Side-chain changes in a minibinder against an NADH:ubiquinone oxidoreductase subunit domain

The target is the NADH:ubiquinone oxidoreductase 30kDa subunit domain-containing protein from Candidatus Verstraetearchaeota archaeon.

Target sequence: MGEKTFEEVVIDFFKEKLGDKLKSYEVKPRIKSKGLVIVTVSSSTIKEAITSFLEKFSEQGAKLSTITGVDFGKNLGLVYHITVDGEGIVVNVKVNDLPRTSPEVETLSDVIPAAAFMEREVHDLFGIKFKDHPSLKKWVLVETWPEGVYPLRKDFKQEG

Starting binder sequence: GESDNLVMNFPGMGPKEMRELSQFLLEMVKKYDMEKKEGVLKVYELVQEKGFDISFDAFENALDIALDYVKENQ

Predicted starting complex, target first:
Amino acid sequence: MGEKTFEEVVIDFFKEKLGDKLKSYEVKPRIKSKGLVIVTVSSSTIKEAITSFLEKFSEQGAKLSTITGVDFGKNLGLVYHITVDGEGIVVNVKVNDLPRTSPEVETLSDVIPAAAFMEREVHDLFGIKFKDHPSLKKWVLVETWPEGVYPLRKDFKQEG
Amino acid sequence: GESDNLVMNFPGMGPKEMRELSQFLLEMVKKYDMEKKEGVLKVYELVQEKGFDISFDAFENALDIALDYVKENQ
């Protein structure tokens, strides 16, 4: 009964954490690692999925390695590549159904600072918006913001 | 067919090279048997022969994406 593979432990984690927001999962072999777990999740849950996984498996060396943007033609996608070095496996968390108009997910950069650079590259290349990205908020405010106007004031009004 | 619709980013290369490698991988996964280790290793050899500087880990990640594309567009 203690013979669950780590791949199975990962899948069970996502099942419990995400419920029906886990759209699919798959285990595949890898040549240079012990295996690959692929999970496909709803775009609305990506921040929760990634940050909770990294927190849960931090002692096993889980880290976000890179973020790949993908243009499939009809839609866009994202793949968050996680390595779990202590277990020798790769975990790919996929979002496959971003619309071509106004594609958006939550930023990870407030929890995982290294993600900010990865997200900026994907944004620049694919036009996928990372909502609440600290640099994007600052940039938008500076570019579009008149002097002396404070967007968080109670009496603030946006023209237009 | 619709080979110019799959694009992914790769660390350390510019957009032109990203498109070229994306397209090359798409062609290769249609040509070789990716269910076999020999097929995977052959494609990596061809990627290197084309002059792309990509780690095997990044290559395997990209290969999975190209395979998903083929399955969803058949």

All structures and binding effects described here are computed predictions, not measurements.

1. N9->S + N61->K + D68->N comes out far behind in the prediction against the starting design, which is the reference until a trial improves on it. In the original binder, N9 hydrogen-bonds to the target's G69 backbone, N61 to target R30 and H81, and D68 forms a salt bridge with target K94. The mutant cannot be placed reliably on the target, so its contacts are unknown, and no single mutation can be blamed.

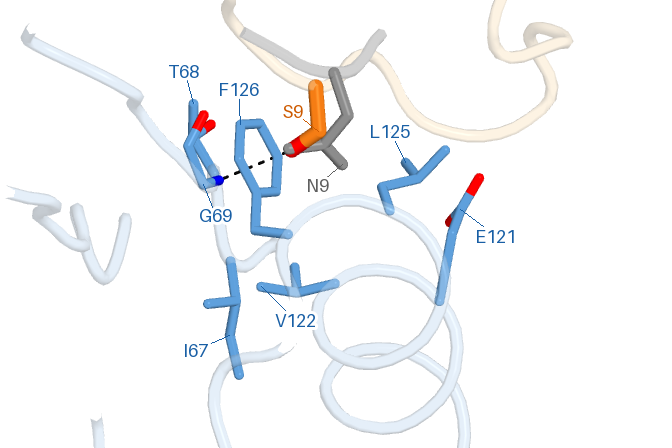
Binder mutation N9->S near target G69, L125 and F126, with the old side chain gray, the new one orange and target residues blue. The close-ups each come from a single predicted structure, whose polar contacts are dashed; only those that persist from model to model count as bonds in the text.

2. With K37->E + L41->G + Y69->R, predicted affinity falls. Binder K37 and L41, in the second helix, both rest against target I31. E37 instead pairs with target K32, and G41 makes no lasting contact, while R69 stays against target F72 and bonds to its backbone. Binder F56 also leaves I31, so uncovering this hydrophobic side chain may cost more than the new polar contacts return.

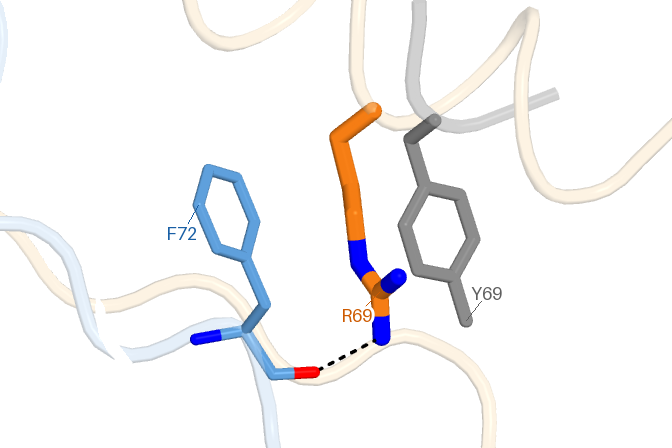
Binder mutation Y69->R beside target F72.

3. I65->Q has a strongly negative predicted effect. From the binder's third helix, I65 lies across target strand residues T68, V70 and V79. Glutamine keeps only V79, and binder D64 loses its salt bridge to target K28. A polar amide probably suits this largely nonpolar patch poorly.

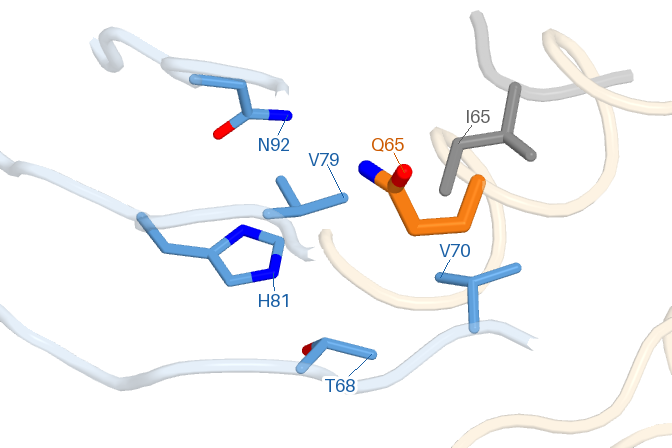
Binder mutation I65->Q with target T68, V70 and V79.

4. D68->E leaves predicted affinity about the same, and the reference stands. The longer acid keeps the salt bridge with target K94 but approaches the like charge of target E26, while binder N9 gains a hydrogen bond to target E121. These changes may be minor or may cancel.

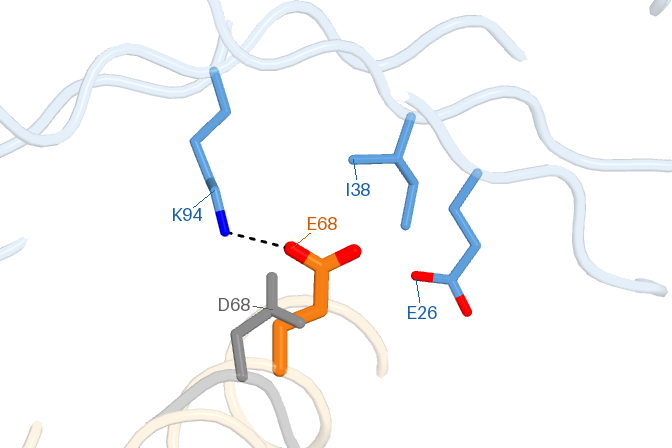
Binder mutation D68->E with target E26 and K94.

5. D64->E comes out ahead in the prediction and becomes the reference. In the third helix, aspartate pairs with target K28 and R30 and touches L36. Glutamate pairs with target K28 and K94 and touches both L36 and I38, and binder E60 gains a hydrogen bond to the target's K32 backbone. The extra methylene plausibly adds reach and nonpolar contact while keeping a charge that suits these basic neighbours.

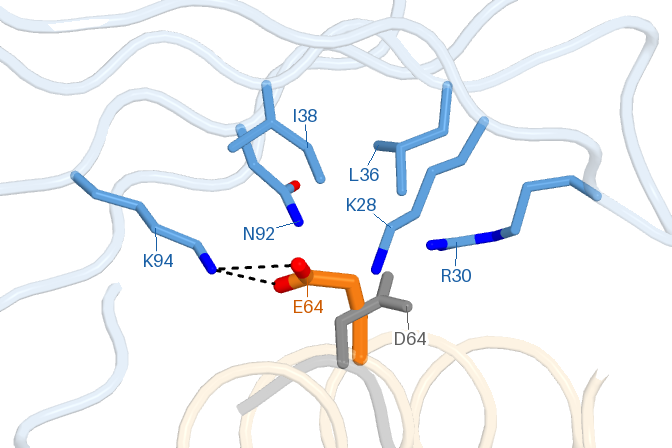
Binder mutation D64->E among target K28, R30, L36, I38 and K94.

6. Predicted affinity falls sharply with L6->W + D57->E + I65->F. In the binder's opening loop, W6 gives up leucine's contact with target F72, while residue 57 only grazes the target before and after. F65 meets the same target residues as isoleucine, but binder Y69 loses target F72 and binder E64 loses target K94. The larger side chains may displace their neighbours, although their separate effects are unknown.

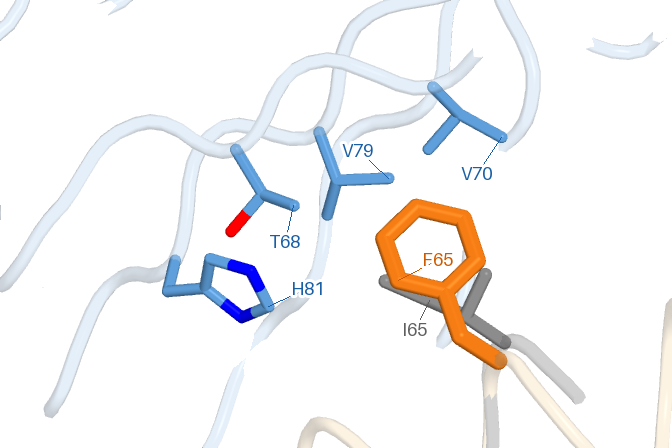
Binder mutation I65->F with target T68, V70 and V79.

7. The predicted effect of N9->D is negative. Aspartate at this binder strand position preserves the hydrogen bonds to target G69 and the contact with F126, but loses target L125. It also puts a negative charge near target E121, a likely source of repulsion that the neutral amide avoids.

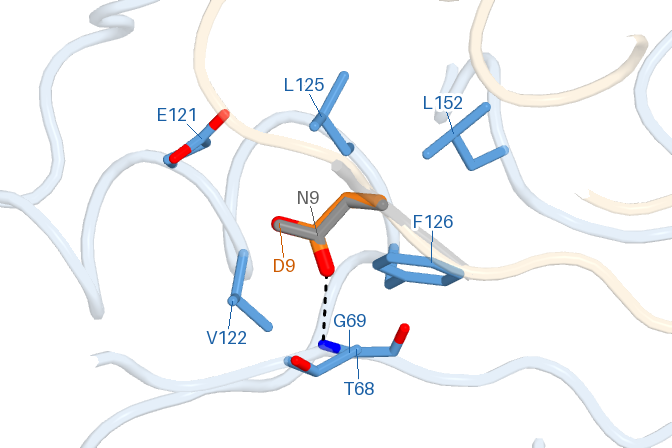
Binder mutation N9->D near target G69, E121, L125 and F126.

8. L6->F finishes level with the reference in the prediction and is not kept. Leucine leans on target F72, whereas phenylalanine leans on target V70, apparently trading one hydrophobic contact for another of similar worth.

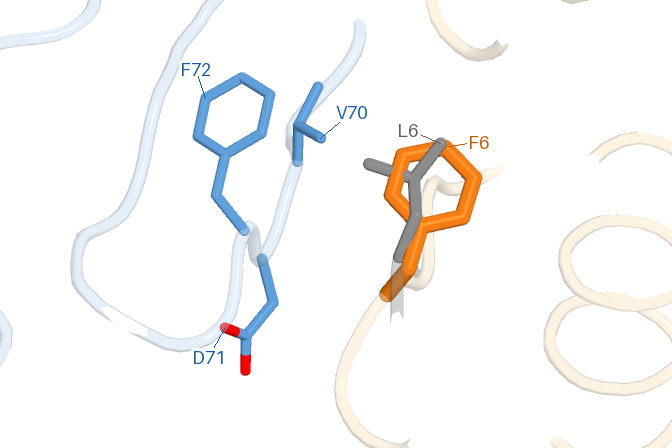
Binder mutation L6->F beside target V70 and F72.

9. N9->F + L41->I comes out far behind in the prediction. Binder I41 touches target I31, as leucine does. F9 lies against target E121 and L125 but loses the hydrogen bonds to G69, including the one between backbones. Binder L6 and M18 also part from target F72 and L125, respectively. Disturbed strand pairing seems the likelier cause, though neither mutation is tested alone.

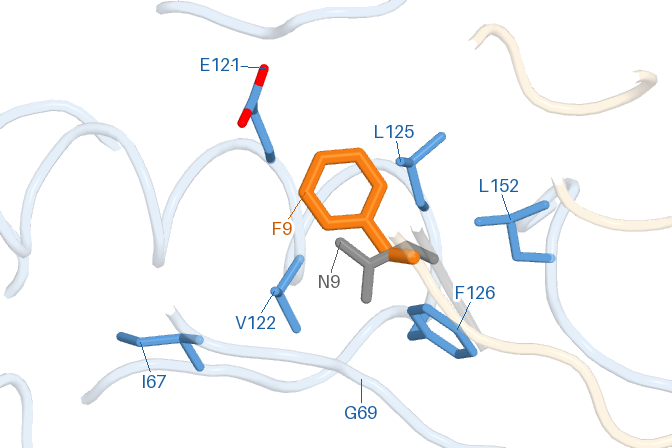
Binder mutation N9->F with target G69, E121 and L125.

10. D68->T makes little difference to predicted affinity, so aspartate stays. Threonine gives up the salt bridge with target K94 and only brushes it, while binder E64 exchanges its bridge to target K28 for a hydrogen bond to target N92. This suggests that an acid at binder position 68 is dispensable.

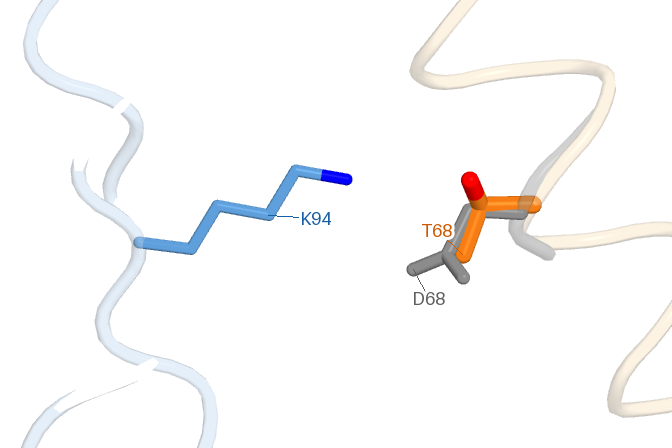
Binder mutation D68->T beside target K94.

11. For M8->Y + R19->D, predicted affinity falls steeply. On the binder strand, Y8 settles against target T68, which methionine only skims. In the first helix, R19 hydrogen-bonds to the target's P151 backbone, whereas the short, acidic D19 finds no lasting partner. Binder L6 also loses target F72, and binder E64 its bridge to target K94. Either the lost arginine or the bulky ring could be responsible.

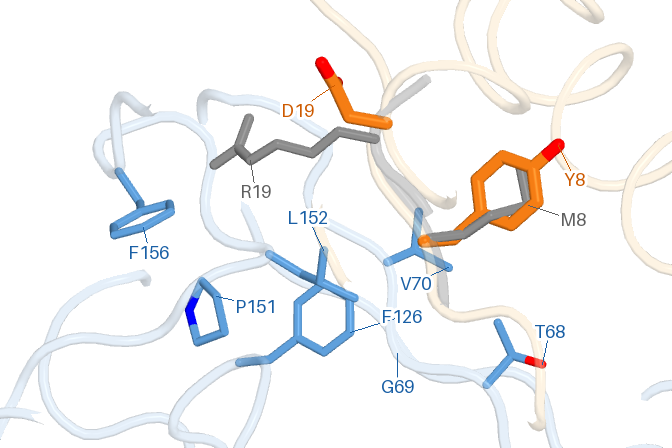
Binder mutations M8->Y + R19->D with target T68, F126, P151 and L152.

12. N9->H comes out behind in the prediction. Histidine keeps the backbone pairing with target G69 and adds hydrogen bonds to target E121 and the I67 backbone, but loses the side-chain bond to G69 and the contact with target L125. Of the residues tried here, only asparagine is seen to combine the G69 bonds with packing against both L125 and F126, which may explain its advantage.

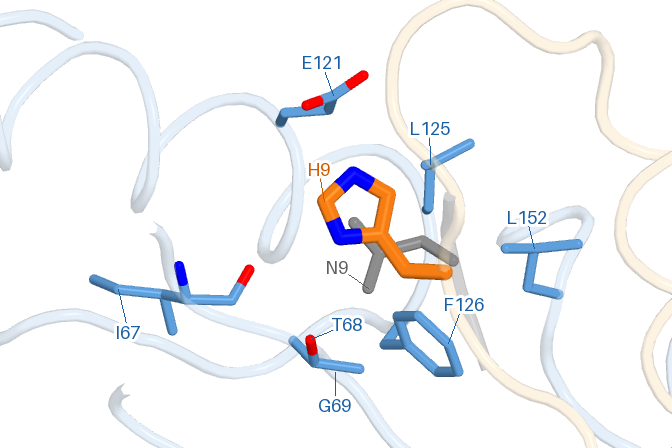
Binder mutation N9->H among target I67, G69, E121 and F126.

13. M8->I + V70->I + K71->R has a negative predicted effect. Binder residue 8 remains in only slight contact with the target, and binder residue 70 has no persistent contact in either form. Binder K71 forms a salt bridge with target E26, whereas R71 sits near the positive target K28. This switch from attraction to repulsion is a plausible cause, though the isoleucines may contribute.

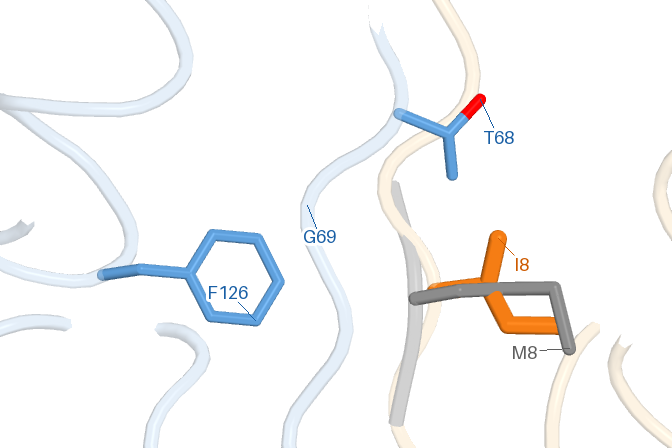
Binder mutation M8->I near target T68, G69 and F126.

14. Predicted affinity falls a long way with R19->E + E60->Q + N61->W. Binder E19 lacks arginine's bond to target P151. Q60 keeps the bond to the target's I31 backbone but loses the R30 salt bridge and the K32 backbone bond. W61 lies against target T66 and H81 without asparagine's hydrogen bond to R30. Each mutation removes a polar interaction, so the loss cannot be assigned to one.

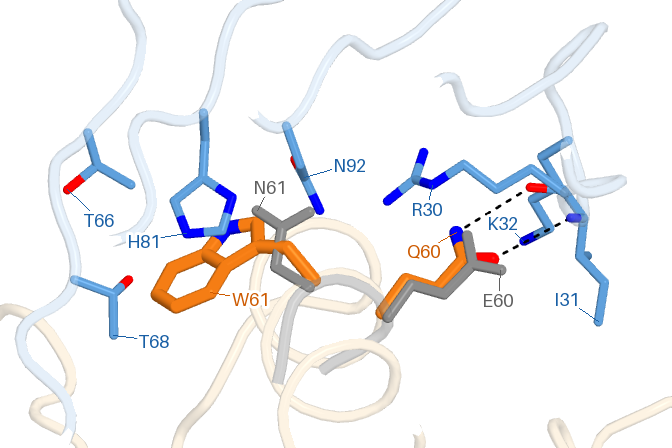
Binder mutations E60->Q + N61->W with target R30, I31, K32, T66 and H81.

15. N5->G + N61->L comes out far behind in the prediction. In the binder's opening loop, G5 replaces packing against target K154 with a backbone hydrogen bond to it. L61 still touches target H81 but cannot bond to target R30, which pairs with binder D57. The missing amide at 61 and a more flexible loop are both possible explanations.

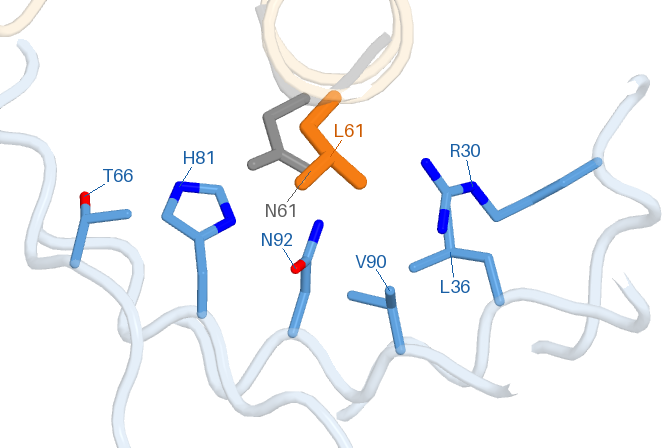
Binder mutation N61->L near target R30 and H81.

16. With L41->F + E60->Q, predicted affinity rises, and both mutations pass into the reference. Binder F41 keeps the contact with target I31 and offers it a larger nonpolar face. Q60 retains its packing and its bond to the I31 backbone but gives up the salt bridge with target R30, which binder D57 takes over, adding a backbone hydrogen bond. Binder N9 also bonds to target E121. The gain may come from the ring, the rearranged polar contacts, or both.

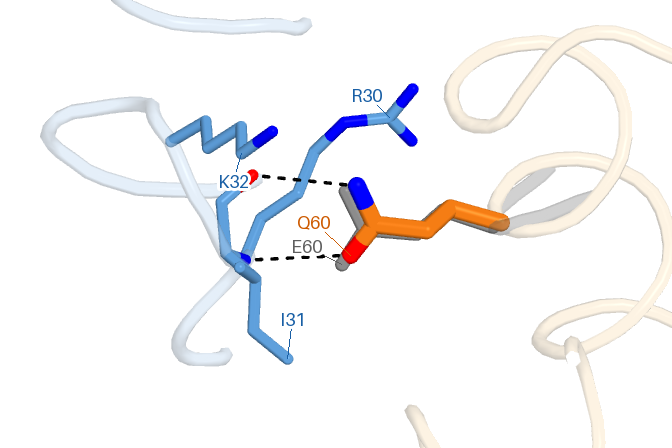
Binder mutation E60->Q beside target R30, I31 and K32.

17. The predicted effect of E2->D + N5->Y + G39->N is positive, and all three are kept. Binder positions 2 and 39 make no lasting target contact before or after. N5 touches target G73 and K154; the broad ring of Y5 extends this to target D71 and F72, and the residue hydrogen-bonds to the K154 backbone. The contacts point toward tyrosine, but no trial separates it from the other two mutations.

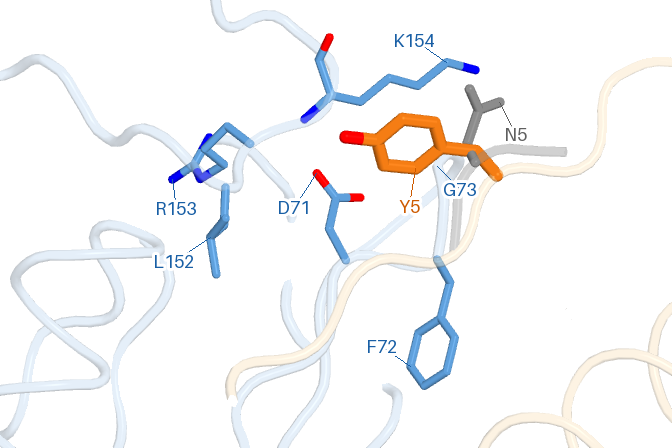
Binder mutation N5->Y with target D71, F72, G73 and K154.

The design from trial 17 is the best overall and comes out far ahead of the start in the prediction, with a confidently modelled interface. It carries E2->D + N5->Y + G39->N + L41->F + E60->Q + D64->E.

Final binder sequence: GDSDYLVMNFPGMGPKEMRELSQFLLEMVKKYDMEKKENVFKVYELVQEKGFDISFDAFQNALEIALDYVKENQ

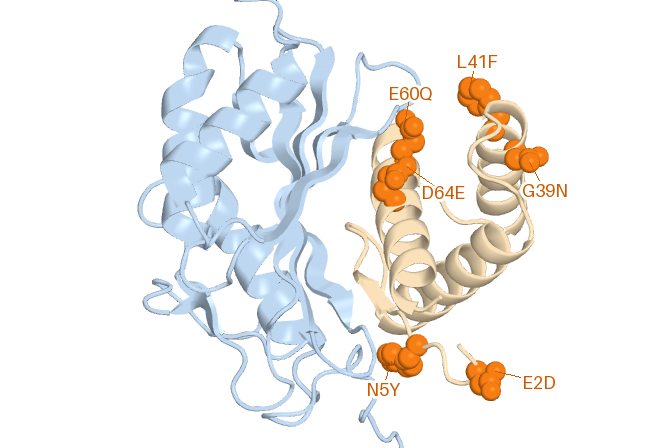
The final complex, with the target pale blue, the binder pale orange and side chains that differ from the start as orange spheres.

The predictions favor a binder strand that pairs through V7 and N9 with the target backbone at D71 and G69. Asparagine is preferred at position 9, where aspartate and histidine each lower predicted affinity. In the preceding loop, leucine or phenylalanine serves at 6, and tyrosine at 5 belongs to a favorable combination. Two hydrophobic sites also appear to carry the interface: binder I65 against target T68, V70 and V79, and binder K37, V40, F41 and F56 around target I31.

Facing the target's basic residues, the predictions favor glutamate over aspartate at binder position 64, the only gain traced to a single mutation. Position 68 tolerates glutamate or threonine, and glutamine works at 60 alongside F41. Binder R19, N61 and K71, which meet target P151, R30 and E26 respectively, seem worth keeping, although they are only replaced in combination. The clearest changes to avoid are glutamine at 65 and replacement of the amide at 9. With less certainty, the predictions also disfavor uncovering target I31 and placing bulky aromatic residues at binder positions 8, 61 or 65.